The target is a PAS domain S-box-containing protein from Gammaproteobacteria.

Target sequence: MSVSVVSAEVAIMSQLSLELFKQSIEKSLDIVLIMEANFEDVGGSTIVYVNQAFCDTFGFSKDEMIGKTPRMLQGEQTDKMTRMEIRVSLKQKKPLTSTILNYTKSGNPLWLDINIVPLEDDSGQVTHFFATERVISENL

Starting minibinder sequence: MSLMEELQIQHAKLKKAADEFDEAAKKLGPADEREVMDFKDEVGIVYFAIQDADESQARELLKQAIALMKKALELKKKLAAQ

Computed backbone of the complex, before any changes:
């Protein structure tokens, strides 16, 4: 949206569309995470948003997750090659699908079908990743 | 030995190298840890490209894998000198 000339009508429509979009993400029954892209740190990209479905499923609050990395949700039985494939795909700025083992706050296993896509700023640089997830099994 | 067979040998060597450097990385200071992670990322890119490769891609990927294995030897020497 150009900010050089904004009418009251255009500003109102933009805010309403943004608010409904935020609700569509927050109220989604699918798990949603948004991450800020980071390829400089060993820990990788950091979580800047999780929706309510994430919190209900994993048992973490939004405040507990902001600033953390998805590695926090993994454990010793999480496959190392799957982790490497995800990291490589994100570094290559590629969309990916994968199946990965995570754990709830209580330590319960969750097998997730994940979909991650890169998000770009106005200059075309990847700045964020948008992730959706579905629990496909709660057994090891 | 066919080109694809040579490529699969390098594929296994790349995995072994990534595992070895992954184990070593936790004992390093920040600068060396970053260098090892950057190398592991290079290895991972070629490793997964080989996994998806057909015969038409094999010669180029073999060259890349061999170059990375030479780089792995140099990085091992660098870290051992510390």
């Amino acid at each position: 949206m150009s900010v050089s000339v904004v009418s009251a009508e255009v500003a109102i429509m933009s805010q309403l569309s943004l608010e409904l979009f935020k609700q569509s993400i927050e109220k989604s029954l699918d798990i949603v995470l948004i991450m800020e892209a980071n390829f400089e740190d060993v820990g990788g990209s950091t979580i800047v948003y999780v929706n309510q479905a994430f919190c209900d499923t994993f048992g973490f609050s939004k405040d507990e997750m902001i600033g953390k990395t998805p590695r926090m949700l993994q454990g010793e039985q999480t496959d190392k090659m799957t982790r490497m494939e995800i990291r490589v795909s994100l570094k290559q700025k590629k969309p990916l699908t994968s199946t990965i083992l995570n754990y709830t706050k209580s330590g319960n296993p969750l097998w997730l079908d994940i979909n991650i896509v890169p998000l770009e700023d106005d200059s075309g640089q990847v700045t964020h990743f948008f992730a959706t997830e579905r629990v496909i099994s709660e057994n090891l | 030995m066919s080109l694809m067979e040579e490529l699969q040998i390098q594929h296994a060597k790349l995995k072994k190298a990534a595992d070895e450097f992954d184990e070593a990385a936790k004992k390093l200071g920040p600068a060396d840890e970053r260098e090892v992670m950057d190398f592991k990322d290079e290895v991972g890119i070629v490793y997964f490209a080989i996994q998806d490769a057909d015969e038409s891609q094999a010669r180029e990927l073999l060259k890349q894998a061999i170059a990375l294995m030479k780089k792995a030897l140099e990085l091992k020497k660098k870290l051992a000198a510390q």

All structures and outcomes described here are model predictions, and none comes from an experiment.

## Mutant 1: R34K

Arg34, on the binder's second helix, rests against the target's Glu40 and forms a salt bridge with it. Replacing it with lysine is expected to enhance affinity. Lys34 keeps the salt bridge and adds a hydrogen bond to the backbone of Glu40, so the shorter cation may fit this target loop better. This mutant becomes the baseline, the design on which the next replacement is made and judged.

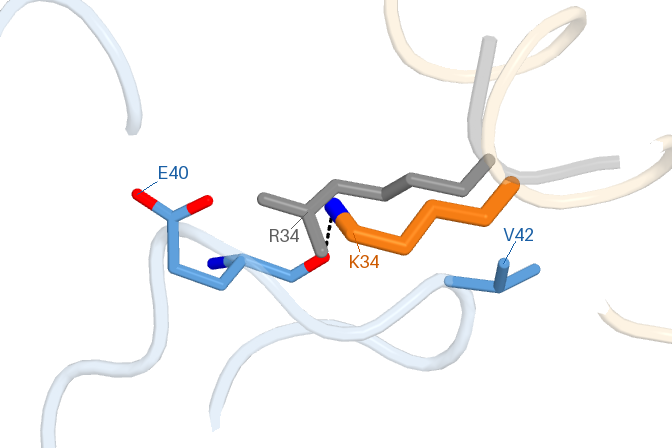
R34K beside target Glu40 and Val42, with the old side chain in gray, the new one in orange and target residues in blue. Throughout, dashed lines are the polar contacts of just the one model drawn; only those that persist from model to model count as bonds in the text.

## Mutant 2: F48H

Histidine replaces the binder's Phe48, which lies on helix 2 against target Met81, Met84 and Glu85. Predicted binding is sharply reduced, and the model cannot place the binder reliably. A polar ring probably suits this methionine-rich surface poorly. Phe48 stays.

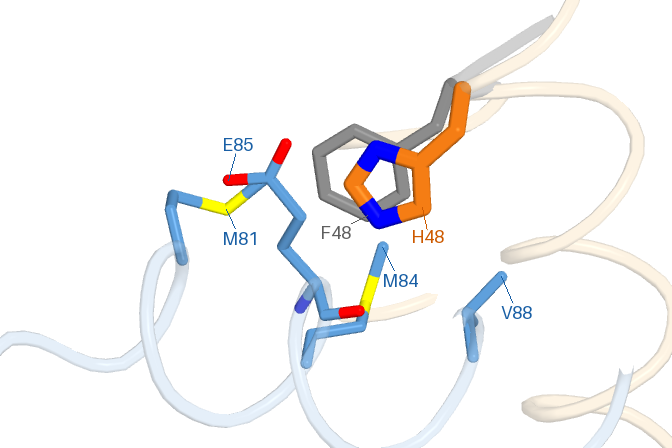
F48H laid onto the baseline pose, near target Met81, Met84, Glu85 and Val88.

## Mutant 3: Q64E

This replacement puts a negative charge on binder helix 3, where Gln64 makes no lasting contact with the target. The mutant ranks far lower and is dropped. No dependable binding mode emerges, a result the contacts do not explain.

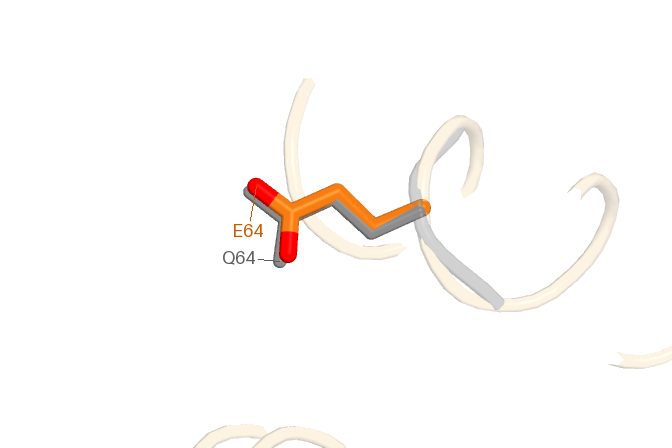
Q64E laid onto the baseline pose, with no target residue near enough to draw.

## Mutant 4: D19A

Asp19, on binder helix 1, also lacks a consistent partner on the target. With alanine there, the design is much less likely to bind, by the model, and its placement becomes uncertain. The cause is unclear, but simply removing the charge evidently does not help. The baseline stands.

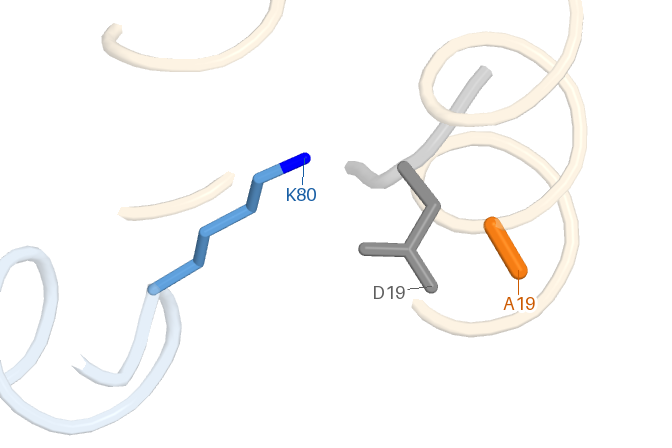
D19A near target Lys80.

## Mutant 5: D19L and M37Q

Here the binder's Asp19 becomes leucine, while Met37, which meets target Val42 and Arg87 from helix 2, becomes glutamine. Predicted binding is improved, and both replacements are carried forward.

Leu19 reaches target Lys80 and Met81, and Gln37 keeps the partners methionine had. Elsewhere on helix 1, Ala18 now touches target Met84, and Asp22 lies against target Lys80 while forming a salt bridge with target Arg83. Leucine may supply the nonpolar reach that alanine lacks, drawing this helix in, although neither replacement is tested alone.

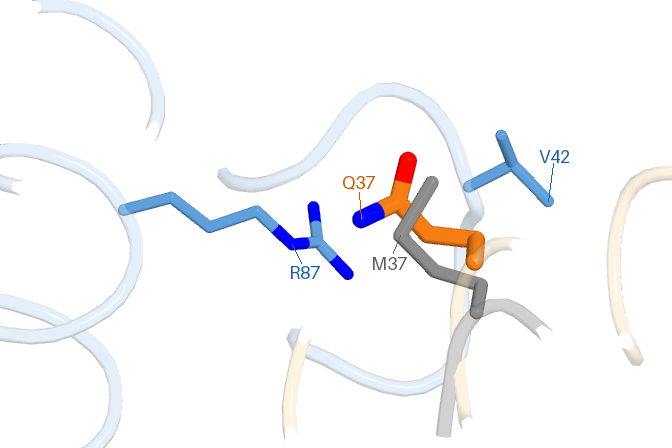
M37Q beside target Val42 and Arg87.

## Mutant 6: Y47I

On binder helix 2, Tyr47 leans on target Met81. Isoleucine leaves predicted binding essentially unchanged and is not adopted. Ile47 only grazes target Met84, and two salt bridges disappear: binder Asp22 to target Arg83, and binder Glu33 to target Arg71. Neither the ring nor these bridges seems indispensable.

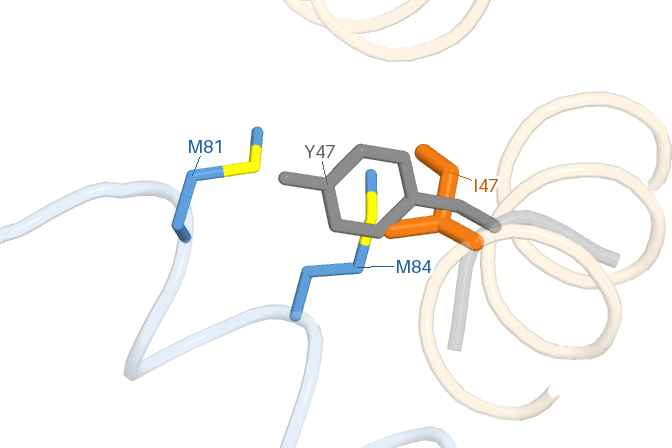
Y47I near target Met81 and Met84.

## Mutant 7: F48M

In the current baseline, the binder's Phe48 covers target Met84, Glu85 and Val88. A change to methionine is predicted to impair binding severely, so phenylalanine remains. The model finds no convincing arrangement of the complex. Hydrophobicity alone appears insufficient here, perhaps because a flexible chain offers a less defined shape.

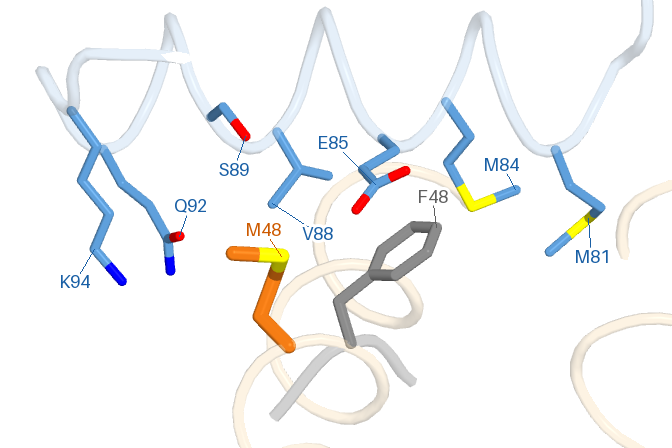
F48M laid onto the baseline pose, with target residues including Met81, Met84, Glu85 and Val88.

## Mutant 8: Y47F

Phenylalanine removes just the hydroxyl from the binder's Tyr47, the neighbor of target Met81. This is expected to reduce affinity greatly, and Tyr47 is retained. The mutant has no reliable docked position. Since isoleucine also lacks the hydroxyl and is tolerated, a lost hydrogen bond is a poor explanation, and the contacts offer no better one.

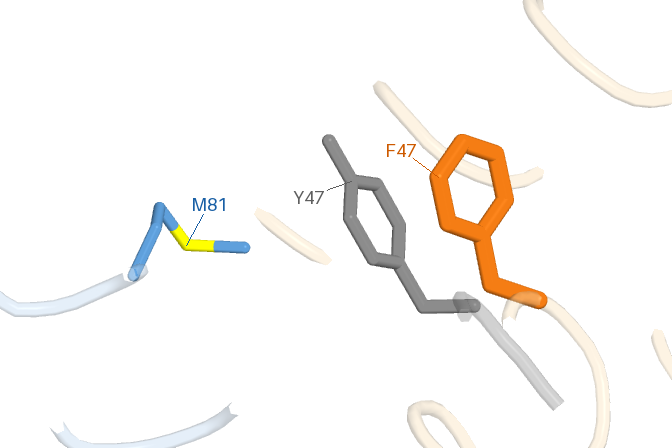
Y47F laid onto the baseline pose, next to target Met81.

## Mutant 9: Q37D

The binder's Gln37, in contact with target Val42 and Arg87, changes to the shorter, acidic aspartate. The mutant ranks lower and is set aside. Asp37 merely brushes Val42 and forms no salt bridge with Arg87, while binder Asp22 loses its bridge to target Arg83. Aspartate is probably too short to span the site as glutamine and methionine do.

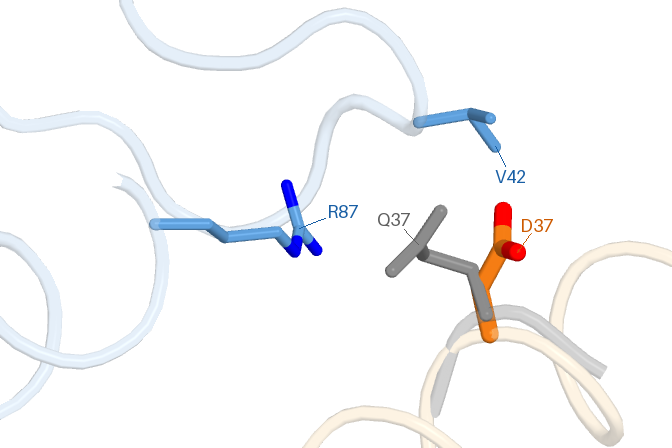
Q37D beside target Val42 and Arg87.

## Mutant 10: Q37Y and G44W

Two aromatic residues enter binder helix 2. Tyrosine replaces Gln37 at target Val42 and Arg87, and tryptophan replaces Gly44, which lightly touches target Met84 and Val88. Predicted binding is greatly reduced, and neither is kept.

Tyr37 retains only Val42. Trp44 lies on target Met81 and Met84, and binder Phe48 also reaches Met81. On helix 1, however, Ala18, Leu19 and Asp22 lose their respective contacts with target Met84, Met81 and Lys80. The added bulk may wedge that helix away, though the effects of the two replacements cannot be separated.

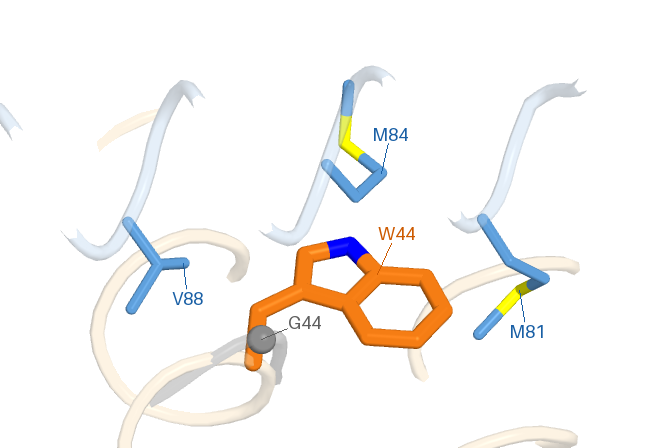
G44W among target Met81, Met84 and Val88.

## Mutant 11: K40M

Lys40, on binder helix 2, makes only glancing contact with target Met84. Methionine in its place is predicted to improve binding and joins the baseline. Met40 touches Met84 just as lightly, so the contacts do not account for the gain. An uncharged side chain may simply be easier to accommodate beside a nonpolar patch.

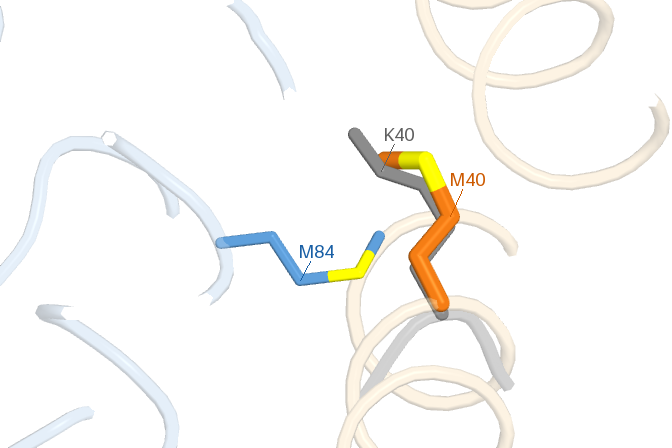
K40M next to target Met84.

## Mutant 12: I45L

Ile45 of binder helix 2, which sits on target Val88, is exchanged for its isomer leucine. The two designs rank about equally, and Ile45 stays. Leu45 meets target Gln92 instead, apparently trading one contact for another of similar worth.

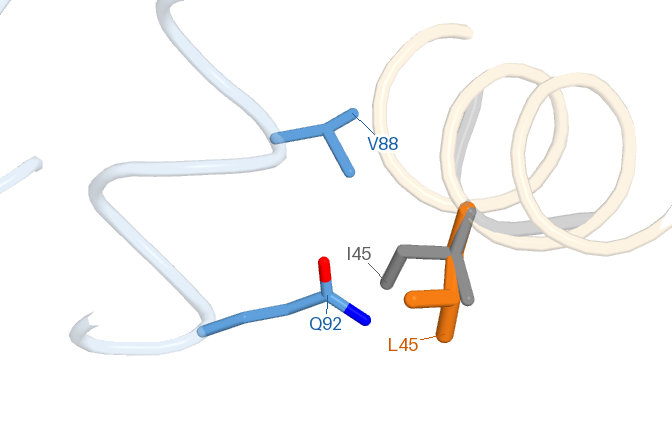
I45L near target Val88 and Gln92.

## Mutant 13: A18P and M40L

Both binder positions face target Met84: Ala18 rests against it and Met40 skims it. With proline at 18 and leucine at 40, the design is less likely to bind, by the model, and the baseline holds.

Both new residues contact Met84, Pro18 also reaches target Met81, and binder Asp22 gains a salt bridge with target Lys80. Meanwhile, binder Leu19 loses Met81, and binder Lys34 no longer lies against target Glu40 and Val42. Proline lacks the backbone NH used in helical hydrogen bonding and may distort helix 1, but leucine could also contribute.

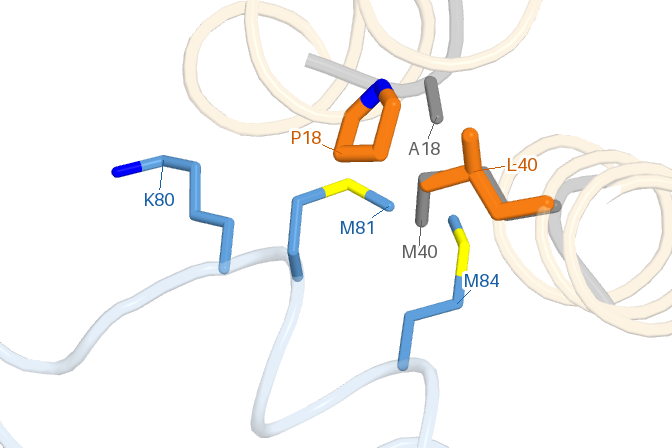
A18P and M40L near target Lys80, Met81 and Met84.

## Mutant 14: K15Q

Lys15, on binder helix 1, lies alongside target Met81. With glutamine, predicted binding is about the same, and lysine is kept. Gln15 preserves the contact, which suggests that it depends on the side chain's carbon atoms more than on charge.

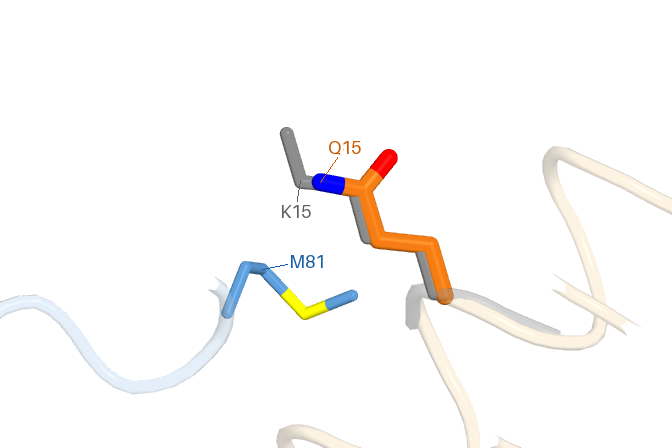
K15Q beside target Met81.

## Mutant 15: F48V

Valine replaces the binder's Phe48, whose partners are now target Met84 and Glu85. Little change in affinity is expected, and the baseline is unaltered. Val48 contacts target Glu85 and Val88, while binder Ala18 loses Met84 and binder Ile45 loses Val88. A ring thus seems optional. Valine and phenylalanine may both fit because they are less polar than histidine and less flexible than methionine.

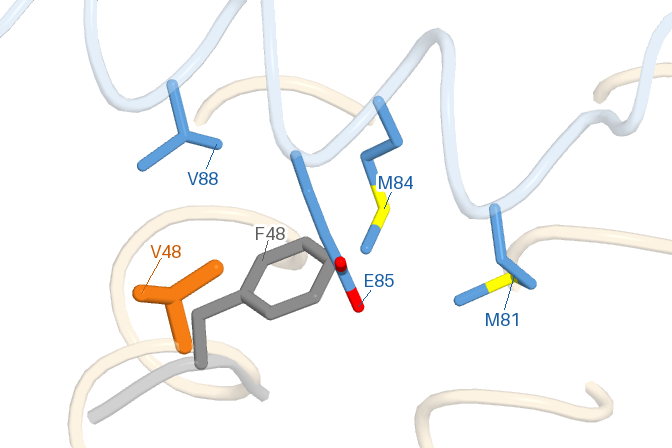
F48V among target Met81, Met84, Glu85 and Val88.

## Mutant 16: K15V and K34V

Two binder lysines become valine: Lys15, beside target Met81, and Lys34, now against target Glu40 and Val42. The pair is predicted to impair binding strongly and is discarded.

Val15 still meets Met81, but Val34 loses Glu40 and scarcely reaches Val42. Binder Glu23 gains a salt bridge with target Lys80, and binder Ala18 parts from target Met84. Removing a long cation beside Glu40 is a plausible cause, although this mutant does not isolate it, and valine is a weak helix former at either position.

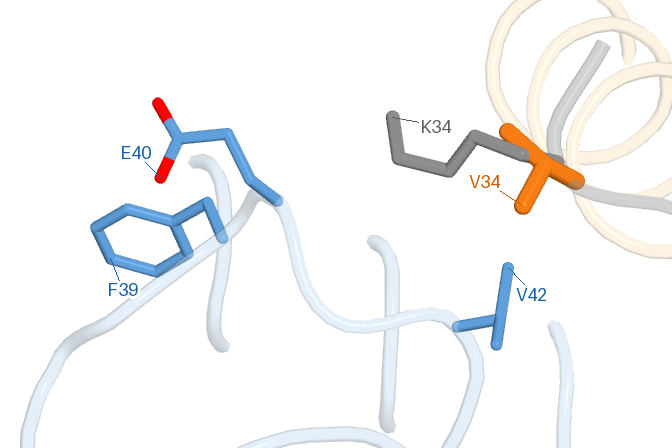
K34V near target Phe39, Glu40 and Val42.

## The final design

The best design is mutant 11, which carries D19L, R34K, M37Q and K40M and ranks far higher than the start.

Final sequence: MSLMEELQIQHAKLKKAALEFDEAAKKLGPADEKEVQDFMDEVGIVYFAIQDADESQARELLKQAIALMKKALELKKKLAAQ

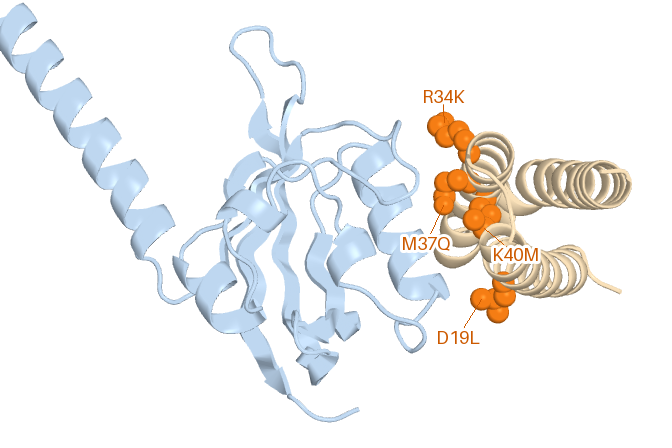
The final complex, with the target in pale blue, the binder in pale orange and side chains that differ from the start as orange spheres.

In this confidently predicted interface, binder helices 1 and 2 share a helical patch around target Met81 and Met84. The predictions favor covering it with mostly nonpolar side chains: Ala18, Leu19, Tyr47 and Phe48, with Met40 at the edge and Ile45 on target Val88. Glutamine at binder position 15, leucine at 45, isoleucine at 47 and valine at 48 are each tolerated.

Around that patch, the predictions favor polar residues with enough reach: lysine at binder position 34 for target Glu40, and glutamine at 37 for target Val42 and Arg87. Salt bridges link binder Asp41 to target Arg87 and Lys91, and binder Asp22, Lys26 and Glu33 to target Arg83, Glu76 and Arg71, respectively, though none of these binder positions is varied.

The model disfavors histidine or methionine at binder position 48, phenylalanine at 47, alanine at 19, aspartate at 37 and glutamate at 64. As pairs, it also disfavors bulky aromatics at 37 and 44, proline at 18 with leucine at 40, and valines at 15 and 34. Overall, the predictions favor side chains that let both helices sit against the target together.